Side-chain substitutions in a minibinder against the flagellar protein FliT

The target is the flagellar protein FliT from the Terrabacteria group.

Target sequence: MDTQQQLLQVSAKLYQVLESVPHGEQRDAFLQDVDRLLNERGRLIESLVQNNIQLDSHNKDHVLLKKLDEGIKQRLEQVMEAIKLDMKNLQKTKKHEKRYINPYASVQVMDGKYYDRKS

Starting minibinder sequence: FDEERVRALMELFERVLEAIERELREIEREYAGDPTVGLMLYVRAAQRGPKKLARTLRRIDRVLRQ

Predicted starting complex, target first:
């Protein structure tokens, strides 16, 4: 299988894997798989560049590669949206607990510049 | 979780997105008359960006679980 076909297959796999974004603890393994595939894709792109292989815009595979790249980026943004939702839910839980905490103390702690130390 | 670190990483994610979009616009403008050069540069630029995006997402996700 030539390098262009391998690149197409890896890009399609990336797009497929990114379709179903898990929540919570399963997301780390998911993102590790995405990183592995992106590294493989990067090796294939570097091979094309180093061999001066030209991509023809009239070639269907090159048009598909461009569409897959755009789709992969869009789906990575969707992963960020899933993370933001989890963060908002975590902040709701923290906000409920915060009802028993002095608001002025949280301002100093949240800046992160100073530790309350005795040791 | 460390909210300050999450905010910084989310800002990094947005800066990477903006850099990718800027680079792609520059490629389309500069090489519009040469589809073979423009397409190769487009694919290379798009590859680097998604890799950094994905790693930033994983870093955020790990901080949220701490």
């Amino acid at each position: 299988m030539d390098t262009q076909q391998q690149l197409l297959q890896v890009s399609a796999k990336l797009y497929q894997v990114l379709e179903s974004v898990p929540h919570g603890e399963q997301r780390d393994a998911f993102l590790q798989d995405v990183d592995r595939l992106l590294n493989e894709r990067g090796r294939l792109i570097e091979s094309l560049v180093q061999n001066n292989i030209q991509l023809d815009s009239h070639n269907k595979d090159h048009v598909l590669l461009k569409k897959l790249d755009e789709g992969i980026k869009q789906r990575l943004e969707q992963v960020m949206e899933a993370i933001k939702l989890d963060m908002k839910n975590l902040q709701k839980t923290k906000k409920h607990e915060k009802r028993y905490i002095n608001p002025y103390a949280s301002v100093q702690v949240m800046d992160g510049k100073y530790y309350d130390r005795k040791s | 979780f460390d909210e300050e670190r999450v905010r910084a990483l989310m800002e990094l994610f947005e800066r990477v997105l903006e850099a990718i979009e800027r680079e792609l616009r520059e490629i389309e403008r500069e090489y519009a008359g040469d589809p073979t050069v423009g397409l190769m540069l487009y694919v290379r630029a798009a590859q680097r960006g998604p890799k950094k995006l994905a790693r930033t997402l994983r870093r955020i996700d790990r901080v949220l679980r701490q």

All structures here are computer models, and the effects on binding are predicted from them, not measured.

The first candidate carries Arg58→Glu in the binder's second helix, and its predicted binding is stronger than that of the starting design. Arg58 forms a salt bridge with target Asp28, lies against target Leu31 and hydrogen-bonds to target Gln32. Glutamate gives these up and puts a negative charge near target Asp28 and Asp35, while binder Arg62 also loses its bridge to Asp28. These local changes do not explain the gain, though new packing of binder Ile20 on target Lys73 and binder Asp61 on target Leu31 may contribute. This candidate becomes the parent, the design to which further substitutions are made and compared.

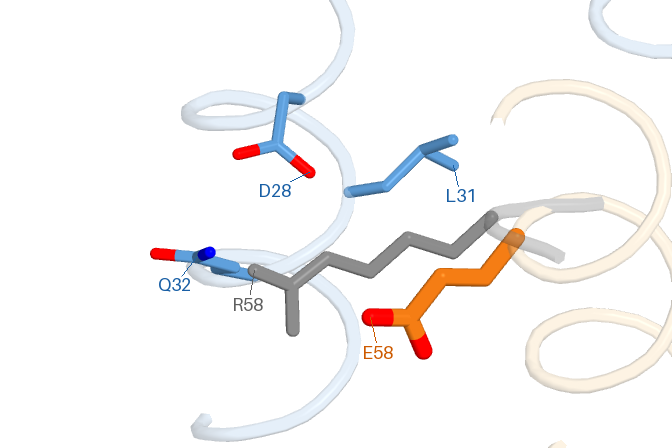
Arg58→Glu, with the old side chain in gray, the new one in orange, and target Asp28, Leu31 and Gln32 in blue. These views use one predicted model apiece and draw its polar contacts as dashes; the text counts only contacts that most of the models share.

Combining Arg44→Tyr, Ala54→Leu and Asp61→Tyr in the second helix makes predicted binding much weaker. In the parent, Arg44 rests on target Val49, Ala54 grazes target Val34, Leu38 and Leu76, and Asp61 pairs with target Arg27. The candidate cannot be placed reliably on FliT, so a lost salt bridge and crowding at position 54 are only possible causes.

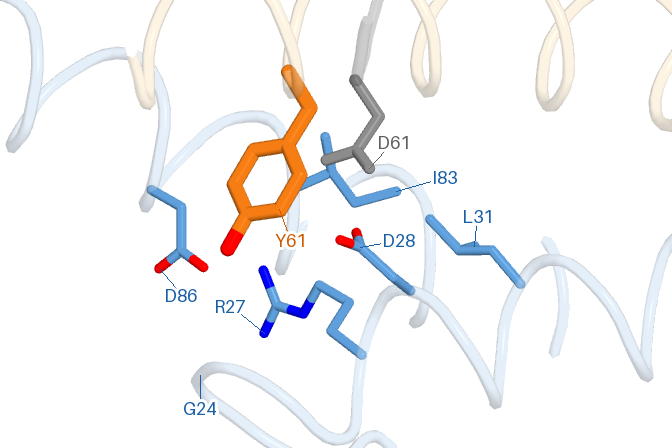
Asp61→Tyr near target Arg27, Asp28 and Leu31.

With Phe1→Ile, in the binder's N-terminal loop, predicted binding is much weaker. The phenylalanine ring covers target Met87, Leu90 and Gln91, whereas isoleucine makes no lasting contact. Binder Val6 now meets Met87, but the shorter, branched side chain at position 1 seems unable to replace a broad aromatic face.

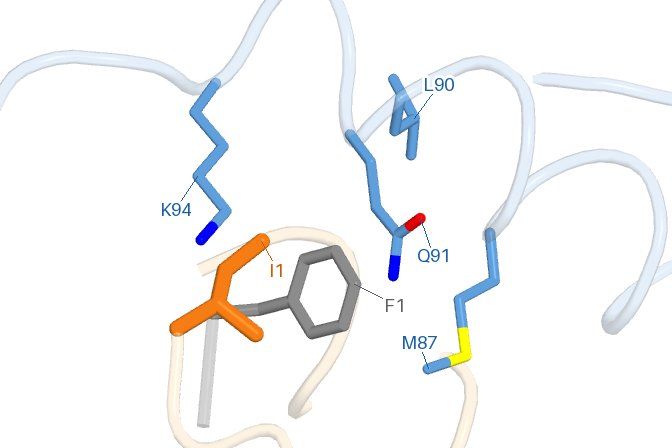
Phe1→Ile beside target Met87, Leu90, Gln91 and Lys94.

The next candidate joins Glu28→His in the first helix to Pro35→His and Lys51→Thr in the second, and predicted binding is far weaker. Position 28 loses its salt bridge to target Lys66, and position 51 trades a hydrogen bond to target Asn39 for a glancing contact with target Leu38. Position 35 only brushes target Ser57 in either form, but binder Thr36 loses a hydrogen bond to that serine. The missing polar contacts plausibly matter, although no substitution can be singled out.

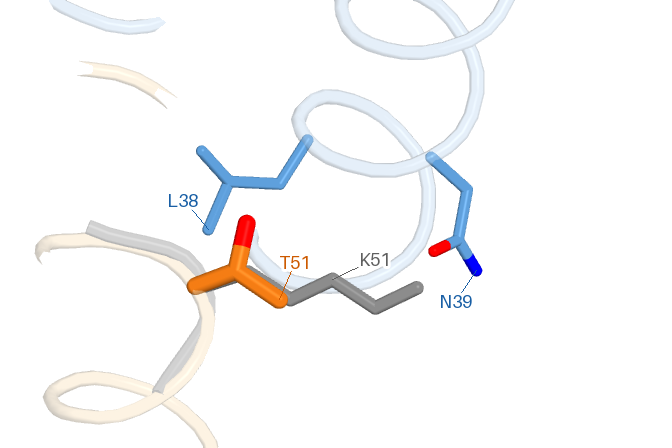
Lys51→Thr with target Leu38 and Asn39.

Met10→Tyr and Phe13→Val in the first helix, together with Arg44→Lys, give much weaker predicted binding. The parent's Met10 lies across target Met80, Lys84 and Met87, Phe13 meets target Glu77 and Met80, and Arg44 touches target Val49. No dependable complex emerges for the candidate. A rigid ring at position 10 and a smaller side chain at 13 may fit the methionine-rich surface poorly.

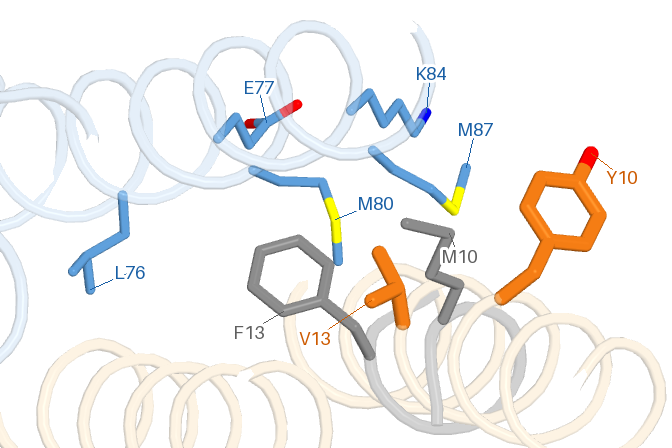
Met10→Tyr and Phe13→Val overlaid on the parent's pose, near target Glu77, Met80, Lys84 and Met87.

When the second helix receives Tyr42→Trp, Leu57→Ile and Leu64→Ala, predicted binding weakens sharply. Tyr42 lies against target Lys66 and Asp69 and hydrogen-bonds to target Asp69 and Lys73. Leu57 sits among target Leu76, Val79, Met80 and Ile83, and Leu64 against target Met87 and Leu90. The new contacts are uncertain, but removing the hydroxyl, changing the branching and shortening a leucine could disturb both polar and hydrophobic patches.

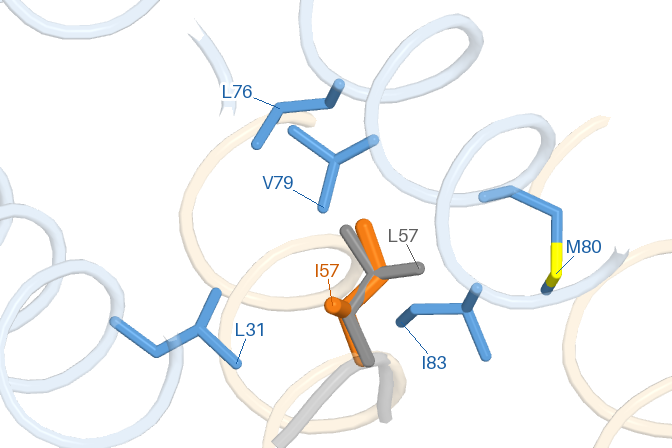
Leu57→Ile superposed on the parent's pose, among target Leu76, Val79, Met80 and Ile83.

Tyr42→Asn, Arg55→Lys and Leu64→Phe, in the same helix, also leave predicted binding much weaker. Besides the tyrosine and leucine contacts just described, this set puts at risk the salt bridge from Arg55 to target Asp35. Lysine keeps the charge without arginine's forked hydrogen-bonding group, and asparagine lacks tyrosine's reach. Without a trustworthy model of the complex, the cause stays open.

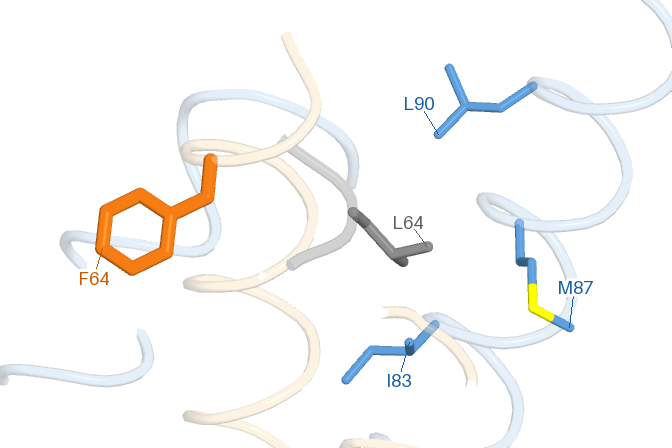
Leu64→Phe laid onto the parent's pose, beside target Ile83, Met87 and Leu90.

Toward the binder's C-terminus, Leu53→Phe, Leu64→Gly and Arg65→Gln together make predicted binding far weaker. In the parent, Leu53 contacts target Leu76 and Leu64 covers target Met87 and Leu90, while Arg65 has no consistent partner. The candidate's placement is unresolved. Glycine removes a hydrophobic side chain and may loosen the helix, but the larger ring at position 53 could also contribute.

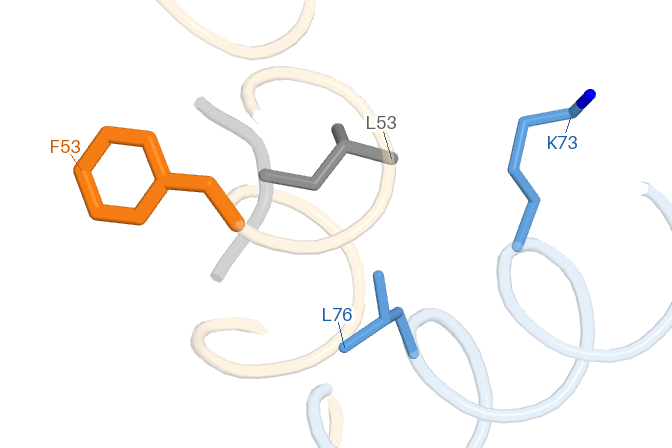
Leu53→Phe overlaid on the parent's pose, with target Lys73 and Leu76.

A candidate with Glu21→Lys in the first helix and Leu57→Met and Ile60→Val in the second shows much weaker predicted binding. Glu21 has no stable contact in the parent, whereas Leu57 and Ile60 both press on target Met80. The latter substitutions preserve hydrophobicity, which hints that shape matters here, but there is no reliable bound structure and the charge reversal cannot be excluded.

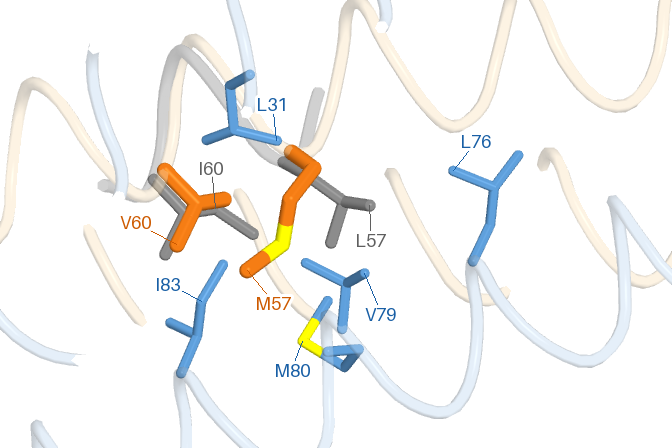
Leu57→Met and Ile60→Val superposed on the parent's pose, near target Leu76, Val79, Met80 and Ile83.

Glu28→Asp, in the first helix, leaves predicted binding essentially unchanged. The shorter side chain still forms the salt bridge with target Lys66, suggesting that charge matters more than length at this position. The parent, still differing from the start only by Glu58, is retained.

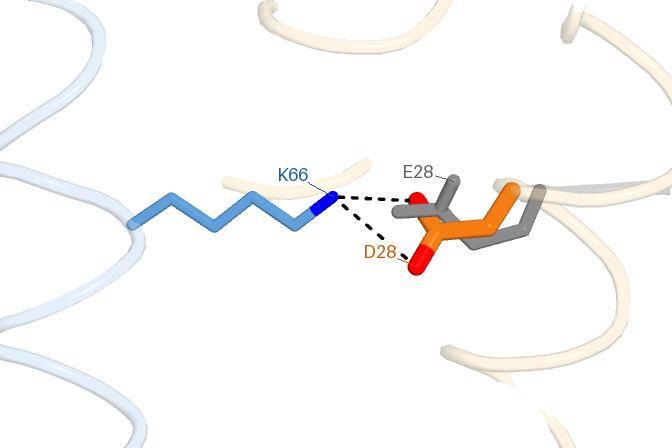
Glu28→Asp opposite target Lys66.

After Leu17→Ala, midway along the first helix, predicted binding is much weaker. Leucine rests against target Glu77, which alanine scarcely reaches. Even a charged residue offers methylene groups for packing, and the leucine may exploit these or help hold the binder's helices together.

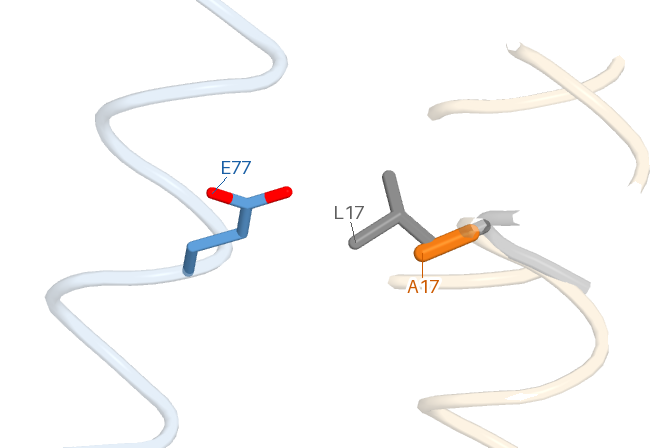
Leu17→Ala next to target Glu77.

Leu39→Tyr, early in the second helix, weakens predicted binding greatly. Leucine nestles among target Leu55, Ser57, His62 and Lys66, of which tyrosine keeps only His62. Nearby, binder Thr36 loses a hydrogen bond to target Ser57 and binder Val43 parts from target Leu55. Although some new packing appears elsewhere, the ring is probably too large for this site.

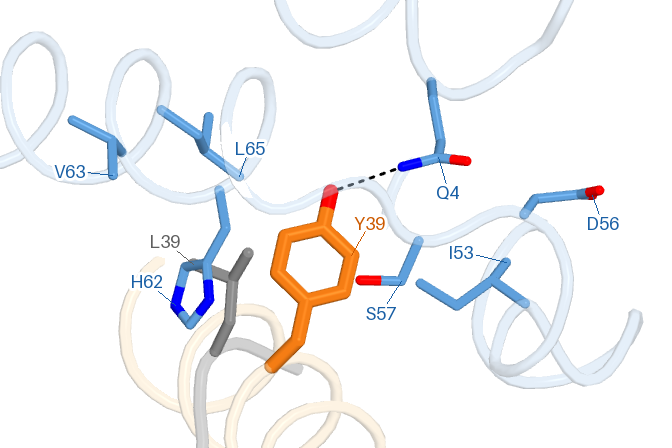
Leu39→Tyr among target Ser57, His62, Val63 and Leu65.

With Glu21→Val, Glu28→Gln and Tyr42→Asp, spread over both helices, predicted binding is far weaker. Glu21 has no regular partner to lose, but glutamine removes the charge that pairs with target Lys66, and aspartate would replace the ring with an acid near target Asp69 and Glu70. Repulsion is plausible, though the candidate's own contacts cannot be established.

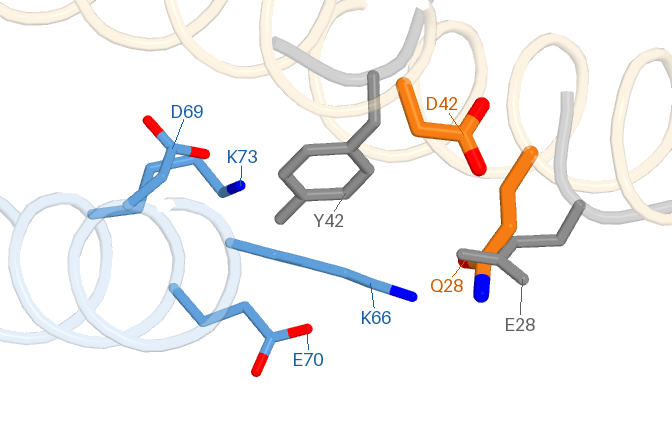
Tyr42→Asp and Glu28→Gln laid onto the parent's pose, with target Lys66, Asp69, Glu70 and Lys73.

Tyr42→Pro alone gives much weaker predicted binding, and no convincing bound arrangement is found. Proline cannot supply the ring and hydroxyl that engage target Lys66, Asp69 and Lys73. It also lacks the backbone amide hydrogen that a helix uses, so the loss may reflect distortion of the second helix as well as missing contacts.

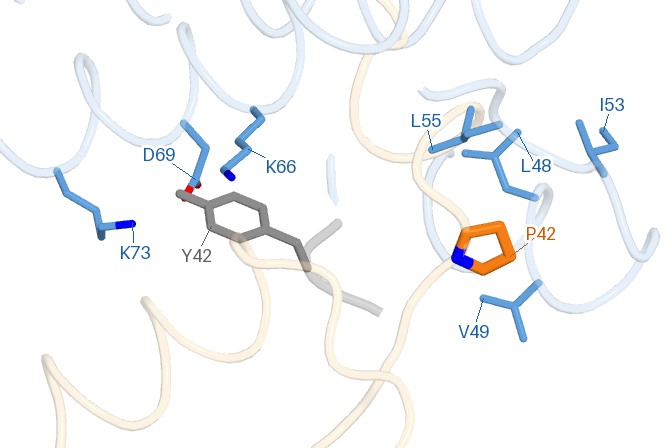
Tyr42→Pro overlaid on the parent's pose, with target residues including Lys66, Asp69 and Lys73.

Phe1→Leu and Glu3→Arg near the N-terminus, combined with Tyr42→Met, make predicted binding much weaker. In the parent, Glu3 hydrogen-bonds to target Gln91, which Phe1 also covers, and Tyr42 bonds to target Asp69 and Lys73. The candidate's position on FliT is uncertain. The result agrees with the earlier losses at positions 1 and 42, without showing which substitution dominates.

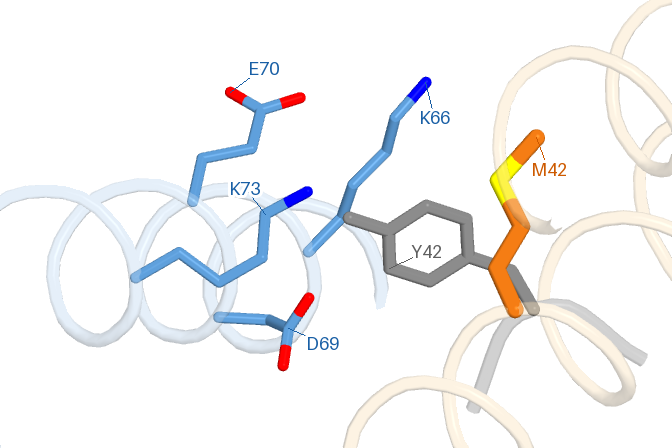
Tyr42→Met near target Lys66, Asp69, Glu70 and Lys73.

For Val43→Ala, Lys51→Arg and Leu57→Ile, all in the second helix, predicted binding is far weaker. Valine contacts target Ile45 and Leu55, but alanine only skims Ile45. Arginine preserves the hydrogen bond to target Asn39 and adds packing on target Leu38. Isoleucine gains target Leu31 but loses target Met80, as does binder Met10. Thinner hydrophobic packing is a likely cause, though these effects are not separated.

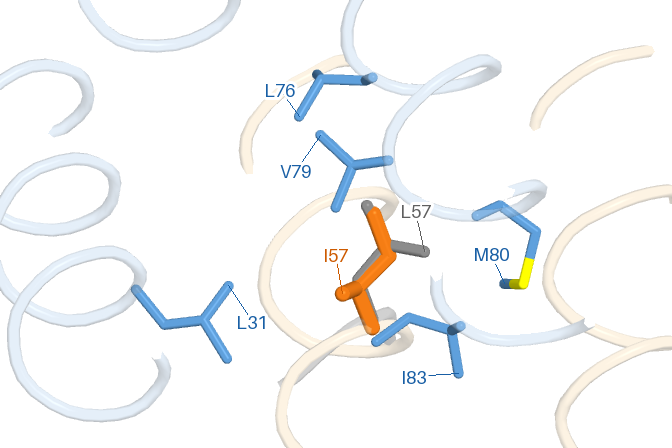
Leu57→Ile among target Leu31, Leu76, Val79, Met80 and Ile83.

Ala46→Leu, in the second helix, results in weaker predicted binding. Both residues make a backbone hydrogen bond to target Arg41 and touch target Asp69. Elsewhere, binder Ile20, Met40 and Asp61 lose packing on target Lys73, Val49 and Leu31, respectively, while the gains include a salt bridge from binder Glu21 to Lys73. The added bulk may shift how the binder sits, and the substitution is not kept.

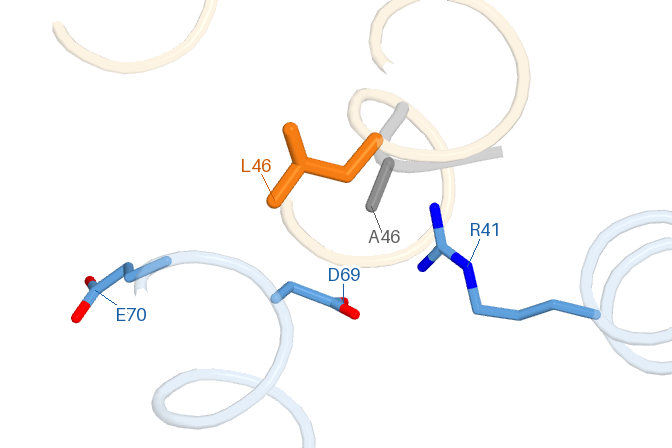
Ala46→Leu beside target Arg41, Asp69 and Glu70.

Glu28→Asp in the first helix, with Thr36→Asp and Ala46→Ser in the second, makes predicted binding stronger. Asp28 of the binder keeps the bridge to target Lys66. Asp36 retains threonine's hydrogen bonds to target Ser57, including its backbone, despite lying near the like charge of target Asp56. Ser46 keeps the backbone bond to target Arg41 and exchanges packing on target Asp69 for a further hydrogen bond to that arginine, which a hydroxyl can accept with little added bulk. Since Glu28→Asp alone makes little difference, the gain probably involves position 36, position 46 or both. All three substitutions are carried forward.

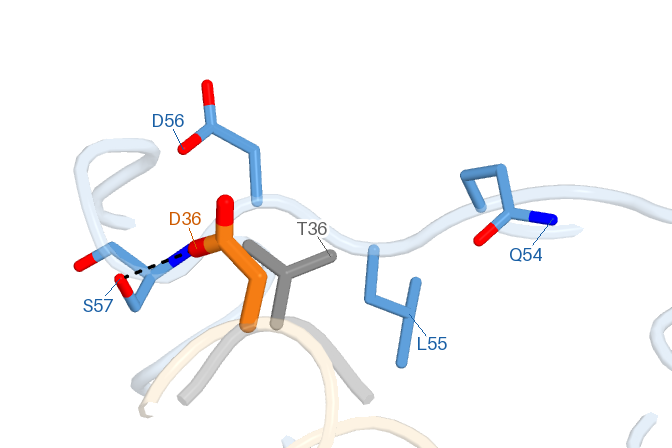
Thr36→Asp beside target Gln54, Leu55, Asp56 and Ser57.

The best design overall therefore carries Glu28→Asp, Thr36→Asp, Ala46→Ser and Arg58→Glu. Its predicted binding is much stronger than that of the starting design, and its interface is modelled with confidence.

Final minibinder sequence: FDEERVRALMELFERVLEAIERELREIDREYAGDPDVGLMLYVRASQRGPKKLARTLERIDRVLRQ

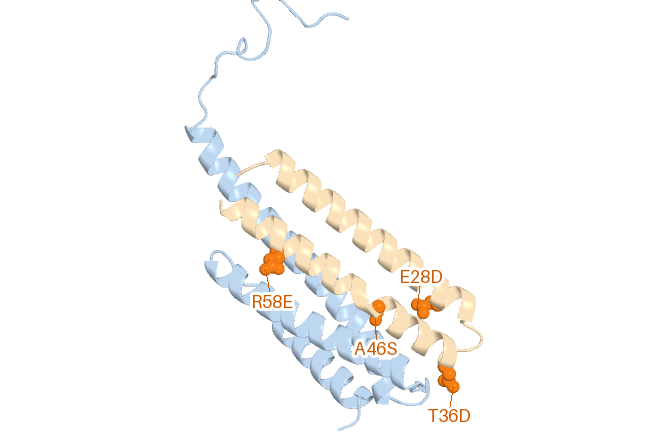
The final complex, with FliT in pale blue, the binder in pale orange and the side chains that differ from the start as orange spheres.

The predictions favor a binder that preserves close hydrophobic packing along FliT. Binder Phe1, Met10, Phe13, Leu53, Leu57, Ile60 and Leu64 cover the target helix from Leu76 to Gln91, while binder Leu39, Met40 and Val43 gather around target Leu55. Single substitutions support an aromatic ring at position 1 and leucine at positions 17 and 39. Tyrosine appears preferred at 42, although only its replacement by proline is tested alone.

Around this packing, the favored binder has an acid at 28 facing target Lys66, a hydrogen-bonding side chain at 36 for target Ser57, and a small residue at 46, such as serine, beside target Arg41. It retains Lys51, Arg55 and Asp61, and glutamate is favored over arginine at 58 despite the nearby target acids, so charge pairing alone is an incomplete guide. The predictions argue against trimming the hydrophobic anchors, adding bulk at 39 or 46, and placing proline at 42 within the second helix.